# Shaping a minibinder against a DUF1643 protein

The target was a bacterial DUF1643 domain-containing protein. Its site consisted mostly of loops, mixing hydrophobic side chains with polar and charged ones.

Target sequence: MLATEKSIIRTEAIFSGDRLHRYLLRKEWDKNKKKSMVIMINPSSADGLIIDHTTMYVVNNLSKLEFGSVDIVNIFSKINIRISTKDNTDGLVDGENDSQILKSAIKVDSIIIAWGKVDENNKKIKERQEEVLKLLEEHKDKFYIIEDSIGRAGFHPLAPQIRFGWNLKKISLEMEEKQEEENK

Starting binder, 70 residues: QRNSVDLTDDEKDHLFFLVGQYYNWDELLESDKEYQDEYMPFETEDGELVKVKVRAYKENGKLKFKVVPQ

All structures and binding outcomes here were computed predictions, and none was measured in the lab. Each mutant was made from the best design so far, called the parent, and compared with it. The starting binder had no reliable placement on the target.

## 1. E43→L

Summary for E43→L: a neutral change in predicted binding. The substitution replaced a negative charge on the binder's first strand with a hydrophobic side chain. Neither version could be placed with confidence, so there were no contacts to compare. The starting design remained the parent.

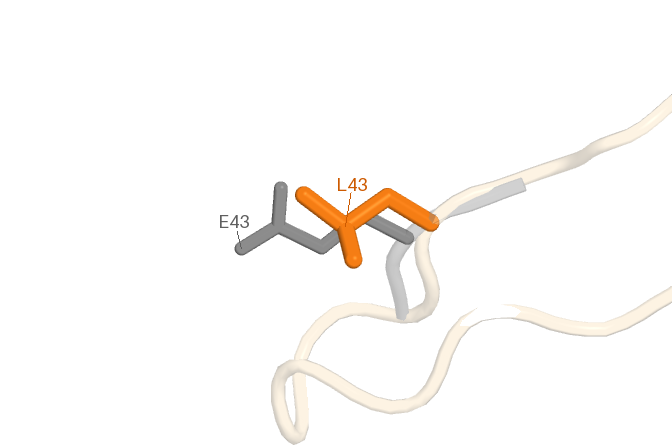
E43→L, with the old side chain gray and the new one orange; target residues, blue in close-ups, were too distant to draw here. Dashes in these pictures mark polar contacts in a single prediction; the text counts only contacts that most of the models share.

## 2. G20→N + E27→S + E43→L

Against the target, G20→N + E27→S + E43→L was a predicted improvement on the parent. The binder now had a defined position. Its N20, on helix 1, grazed target K117, V118 and D119, while its S27, on helix 2, brushed target R152. The backbone of binder L43 hydrogen-bonded to target R82.

E43→L had not been enough alone, but the individual contributions here could not be separated. All three substitutions were carried forward.

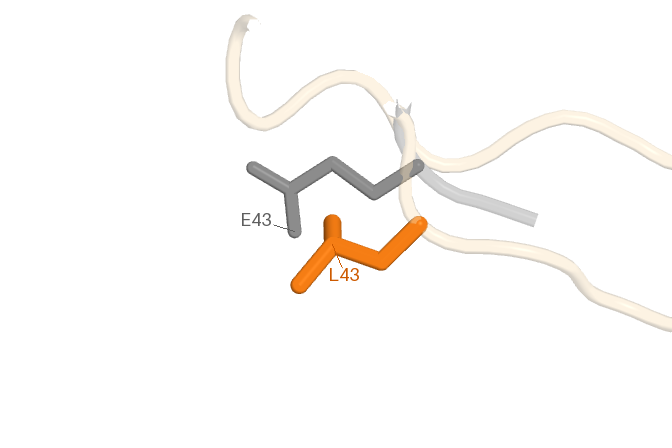
E43→L in this mutant, with no target residue near enough to draw.

## 3. P41→D

Predicted binding with P41→D worsened. Binder P41, on strand 1, had no consistent contact with the target, yet the mutant could not be placed reliably. Aspartate added charge and freed the backbone from proline's ring, but the contacts did not explain the loss. The parent was kept.

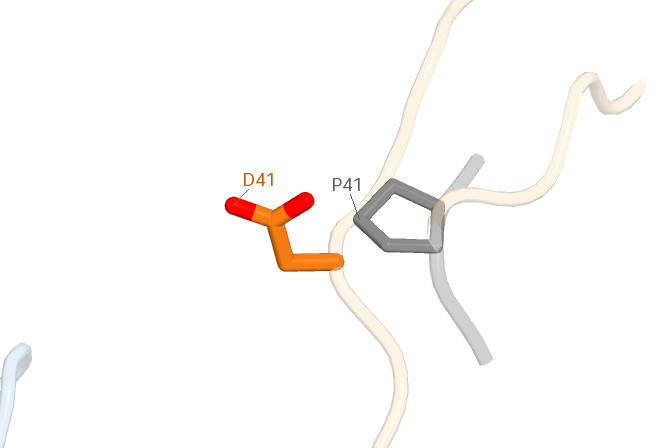
P41→D, with no target residue within drawing distance.

## 4. D32→G

Summary for D32→G: a predicted setback. D32 lay in a binder loop without lasting target contact, and the mutant's position became uncertain. Glycine may have loosened the loop, although the contacts offered no explanation. The substitution was dropped.

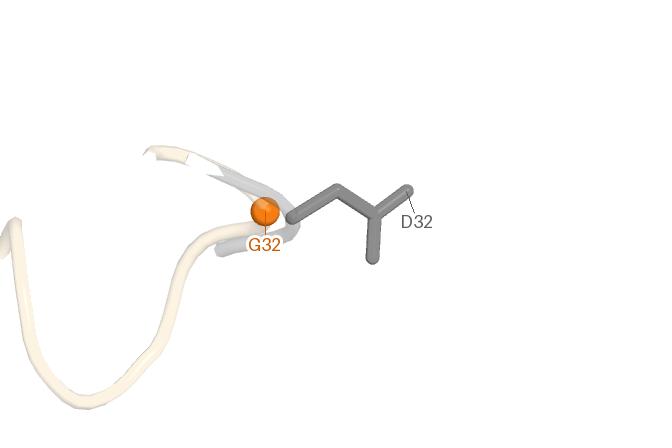
D32→G, with no target residue close enough to show.

## 5. F17→M + Y22→M + Y23→G

Against the target, F17→M + Y22→M + Y23→G was a computed regression from the parent. On binder helix 1, F17 had rested against target I83, S84, V118 and I125, and Y22 against target H156 and L158. Binder Y23, in the following loop, had covered target P160.

The mutant had no dependable placement. Flexible methionines and a glycine plausibly supplied less packing surface than the aromatic rings, though no single substitution could be blamed. None was retained.

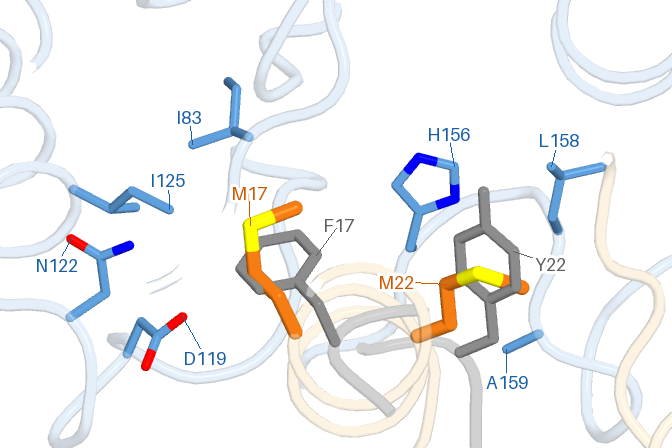
F17→M + Y22→M, with target I83, I125, H156 and L158 among the residues drawn.

## 6. F17→N + Y23→M + T44→D

Modelled binding with F17→N + Y23→M + T44→D worsened sharply, and no clear binding position remained. Small, polar asparagine was probably a poor replacement for binder F17 against target I83 and I125. The binder also lost the Y23 ring beside target P160, whereas its T44 had only skimmed target R82. These effects were confounded, and the parent stood.

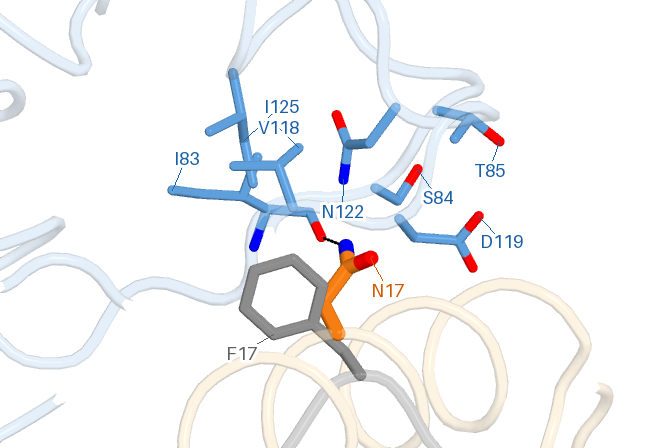
F17→N, shown with target residues including I83, S84, V118 and I125.

## 7. D13→E + H14→Q + S27→P

Summary for D13→E + H14→Q + S27→P: a large predicted setback. On helix 1, binder D13 had hydrogen-bonded to target T85 and formed a salt bridge with K86. Binder H14 had leaned on target R82 and hydrogen-bonded to the I83 backbone.

The mutant could not be positioned confidently. Glutamate kept the charge but lengthened the reach, glutamine removed a ring, and proline may have distorted helix 2. Any of these could have mattered, and all were discarded.

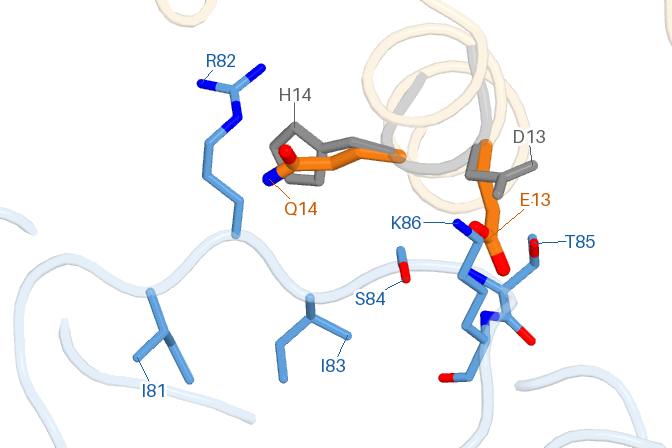
D13→E + H14→Q laid onto the parent's pose, beside target residues I81 through K86.

## 8. H14→L + Y22→H + D26→N

Against the target, H14→L + Y22→H + D26→N was a steep predicted regression, leaving the placement unresolved. Leucine's side chain could not reproduce binder H14's hydrogen bond to the target I83 backbone. Histidine at binder position 22 probably offered target H156 and L158 less surface than tyrosine had. Binder D26 had lacked a stable contact, though its replacement could also have contributed. The parent was unchanged.

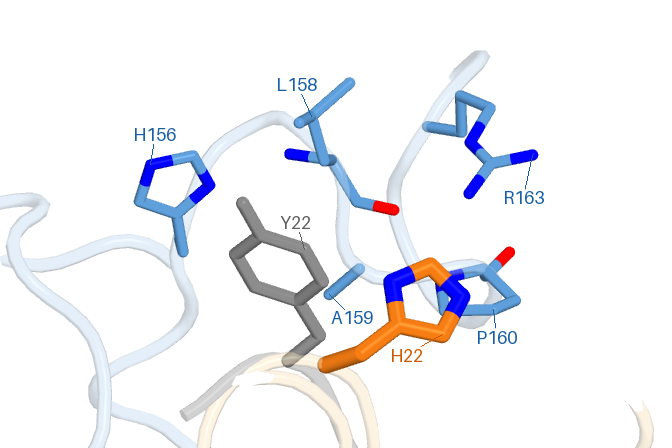
Y22→H overlaid on the parent's pose, with target H156, L158, A159, P160 and R163.

## 9. Y23→S + N24→I + P41→D

Predicted binding with Y23→S + N24→I + P41→D improved. Previously, binder Y23 had lain against target P160, and binder N24 against target F155. Now the partners were exchanged: S23 met F155 and made a hydrogen bond through its backbone to target Q161, while I24 lightly touched P160. Binder D13 also gained contacts with target S84 and T85, although binder F17 and E45 lost their packing against target S84 and R82, respectively.

The smaller serine may have let the loop settle differently. Binder D41 made no regular target contact, and its inclusion showed that a substitution unfavorable alone could belong to a favorable combination. This mutant became the parent.

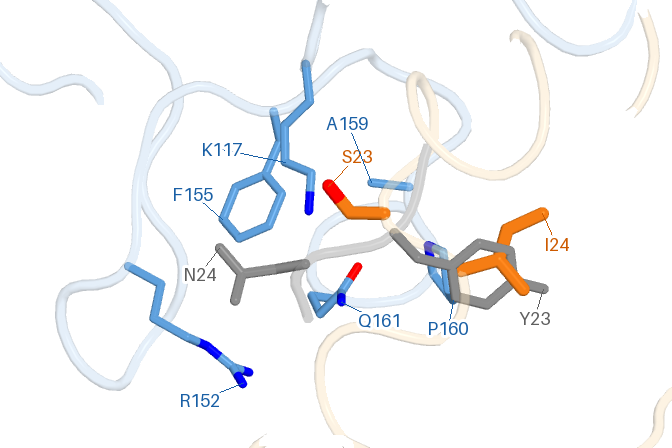
Y23→S + N24→I, with target residues including F155, P160 and Q161.

## 10. Q21→N

Summary for Q21→N: a major setback in computed binding. Binder Q21, on helix 1, had hydrogen-bonded to the target W115 backbone and packed against H156, while its own backbone bonded to that of target K117.

Asparagine kept the amide but was shorter by one methylene, and the mutant lost its defined position. This isolated substitution suggested that reach mattered, although asparagine's weaker preference for helices may also have played a part. Q21 was kept.

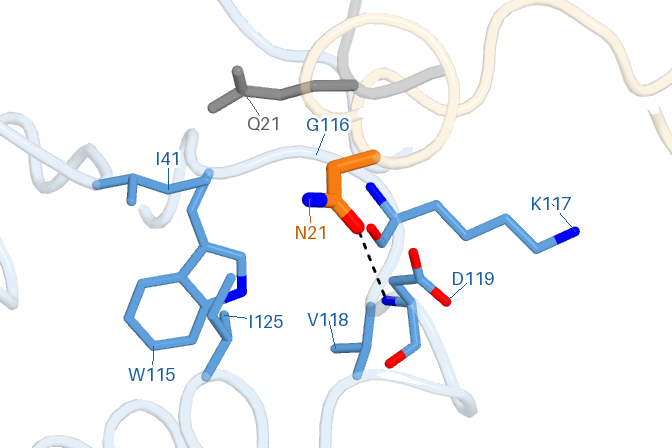
Q21→N, with target residues including W115, G116 and K117.

## 11. H14→Y + N20→S + L43→E

Against the target, H14→Y + N20→S + L43→E was a modelled regression, and the binder shifted. Binder Y14 packed against target R82 and I83 and hydrogen-bonded to N42, but lacked histidine's bond to the I83 backbone. Binder S20 gave up N20's packing against target K117. Binder E43 kept its backbone bond to target R82 but sat near the like-charged target D52.

Binder F17 traded target I83 for I41, and binder Y22 gained target G154 and F155. Meanwhile, binder Q21 lost its bonds to target W115 and K117. The new contacts apparently did not repay the losses, and the parent stayed.

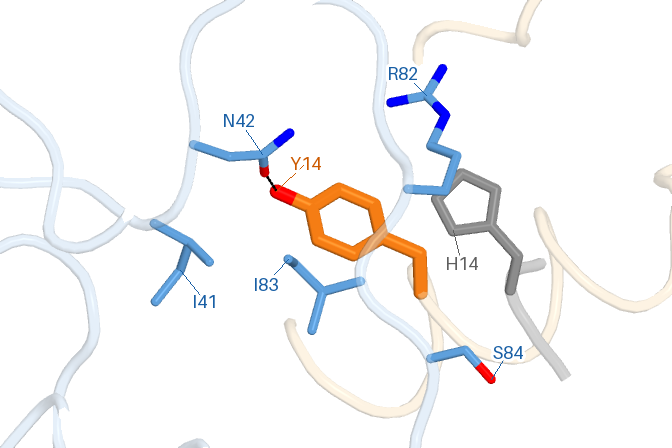
H14→Y, with target I41, N42, R82, I83 and S84.

## 12. Y39→W + L43→E + V50→I

Predicted binding with Y39→W + L43→E + V50→I held. Binder strand positions 39 and 50 had no persistent target contact before or after. Position 43 bonded to target R82 through its backbone, which may explain why glutamate was tolerated. Binder F17 gained target I41 and S84 but lost N122, and binder E45 regained target R82. The substitutions were not carried forward.

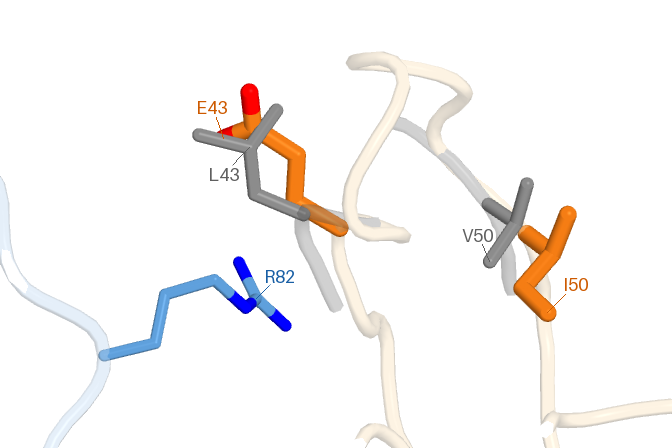
L43→E + V50→I, shown with target R82.

## 13. H14→W + Q21→F + T44→D

Summary for H14→W + Q21→F + T44→D: a severe predicted setback, with no trustworthy placement. Phenylalanine could not supply binder Q21's side-chain bond to the target W115 backbone, and tryptophan may have been too bulky beside target R82 and I83. Binder T44 had made only glancing contact with R82. The cause was not isolated, and the parent was retained.

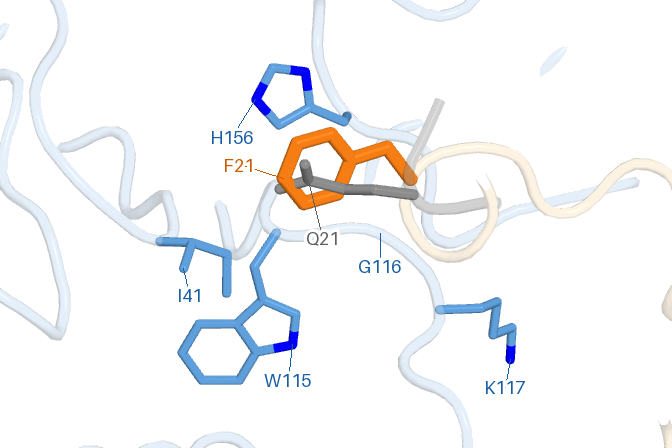
Q21→F, with target I41, W115, G116, K117 and H156.

## 14. F42→V

Against the target, F42→V was a large predicted improvement on the parent. Binder F42, on strand 1, had just brushed target R82, and valine made no sustained target contact. Elsewhere, binder F16, F17 and I24 gained packing against target T85, S84 and P160, respectively, while binder L43 lost its backbone bond to R82.

The benefit therefore appeared indirect. Valine, smaller and well suited to strands, may have allowed the helices to seat more closely. This mutant became the parent.

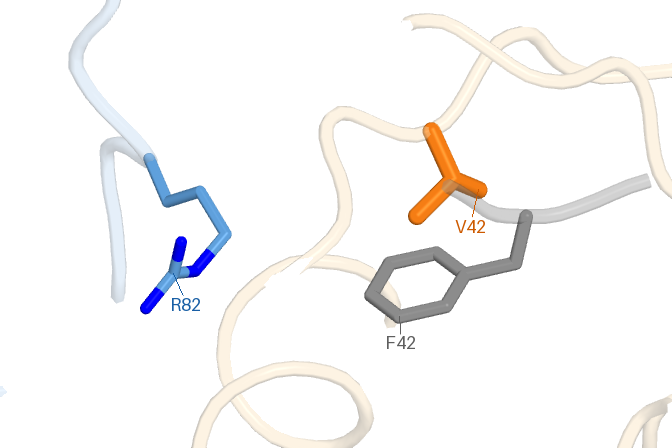
F42→V, shown with target R82.

## 15. D13→T + H14→Q + S27→R

Computed binding with D13→T + H14→Q + S27→R worsened greatly, and the placement became unreliable. Binder D13 had hydrogen-bonded to target S84 and T85, and binder H14 to the target I83 backbone. Threonine and glutamine were also polar but perhaps lacked the geometry for this loop. Arginine may have crowded target P160, where binder S27 had fitted. Their separate effects were unknown, and none was kept.

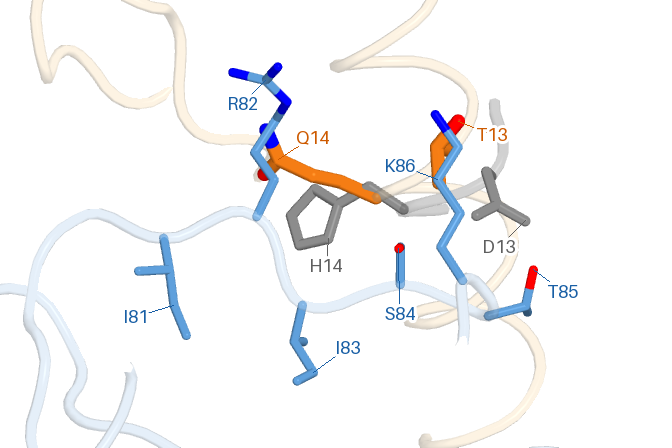
D13→T + H14→Q laid onto the parent's pose, with target residues I81 through K86.

## The final design and the target's preferences

The best design was mutant 14, with predicted binding far better than the start. It carried G20→N + Y23→S + N24→I + E27→S + P41→D + F42→V + E43→L.

Final sequence: QRNSVDLTDDEKDHLFFLVNQYSIWDSLLESDKEYQDEYMDVLTEDGELVKVKVRAYKENGKLKFKVVPQ

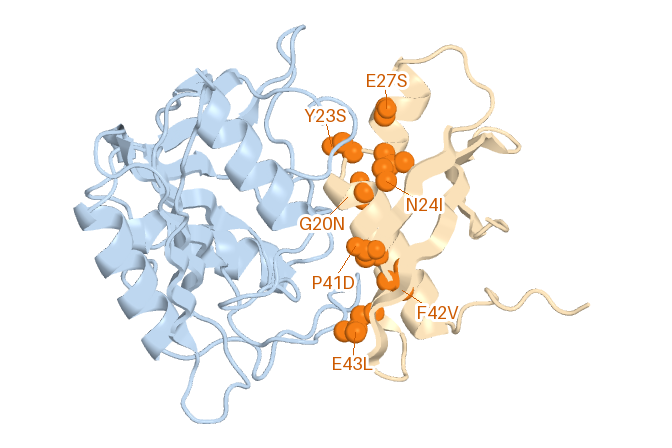
The final complex, with the target pale blue, the binder pale orange and the side chains that differed from the start as orange spheres.

The predictions favored an interface built on binder helix 1. Its D13 and H14 hydrogen-bonded to the target's I83–T85 stretch, aromatic F17 packed against target I83 and I125, and aromatic Y22 against target H156 and L158. Binder Q21, whose amide reached the target W115 backbone, had the clearest support, since the others were changed only in combinations.

Around this core, the favored design placed small binder S23 against target F155, and hydrophobic I24 and small S27 against target P160. Acidic binder D10, D26, E30 and E38 formed salt bridges with target K86, K117, R152 and R163, respectively, though none was tested alone. Binder residues 43–45 lay along target R82, and valine was preferred over phenylalanine at neighboring binder position 42.

The predictions argued against shortening binder Q21 or putting glycine at position 32. More tentatively, they disfavored replacing D13 or H14, exchanging F17 or Y22 for smaller residues, and introducing proline or arginine at position 27.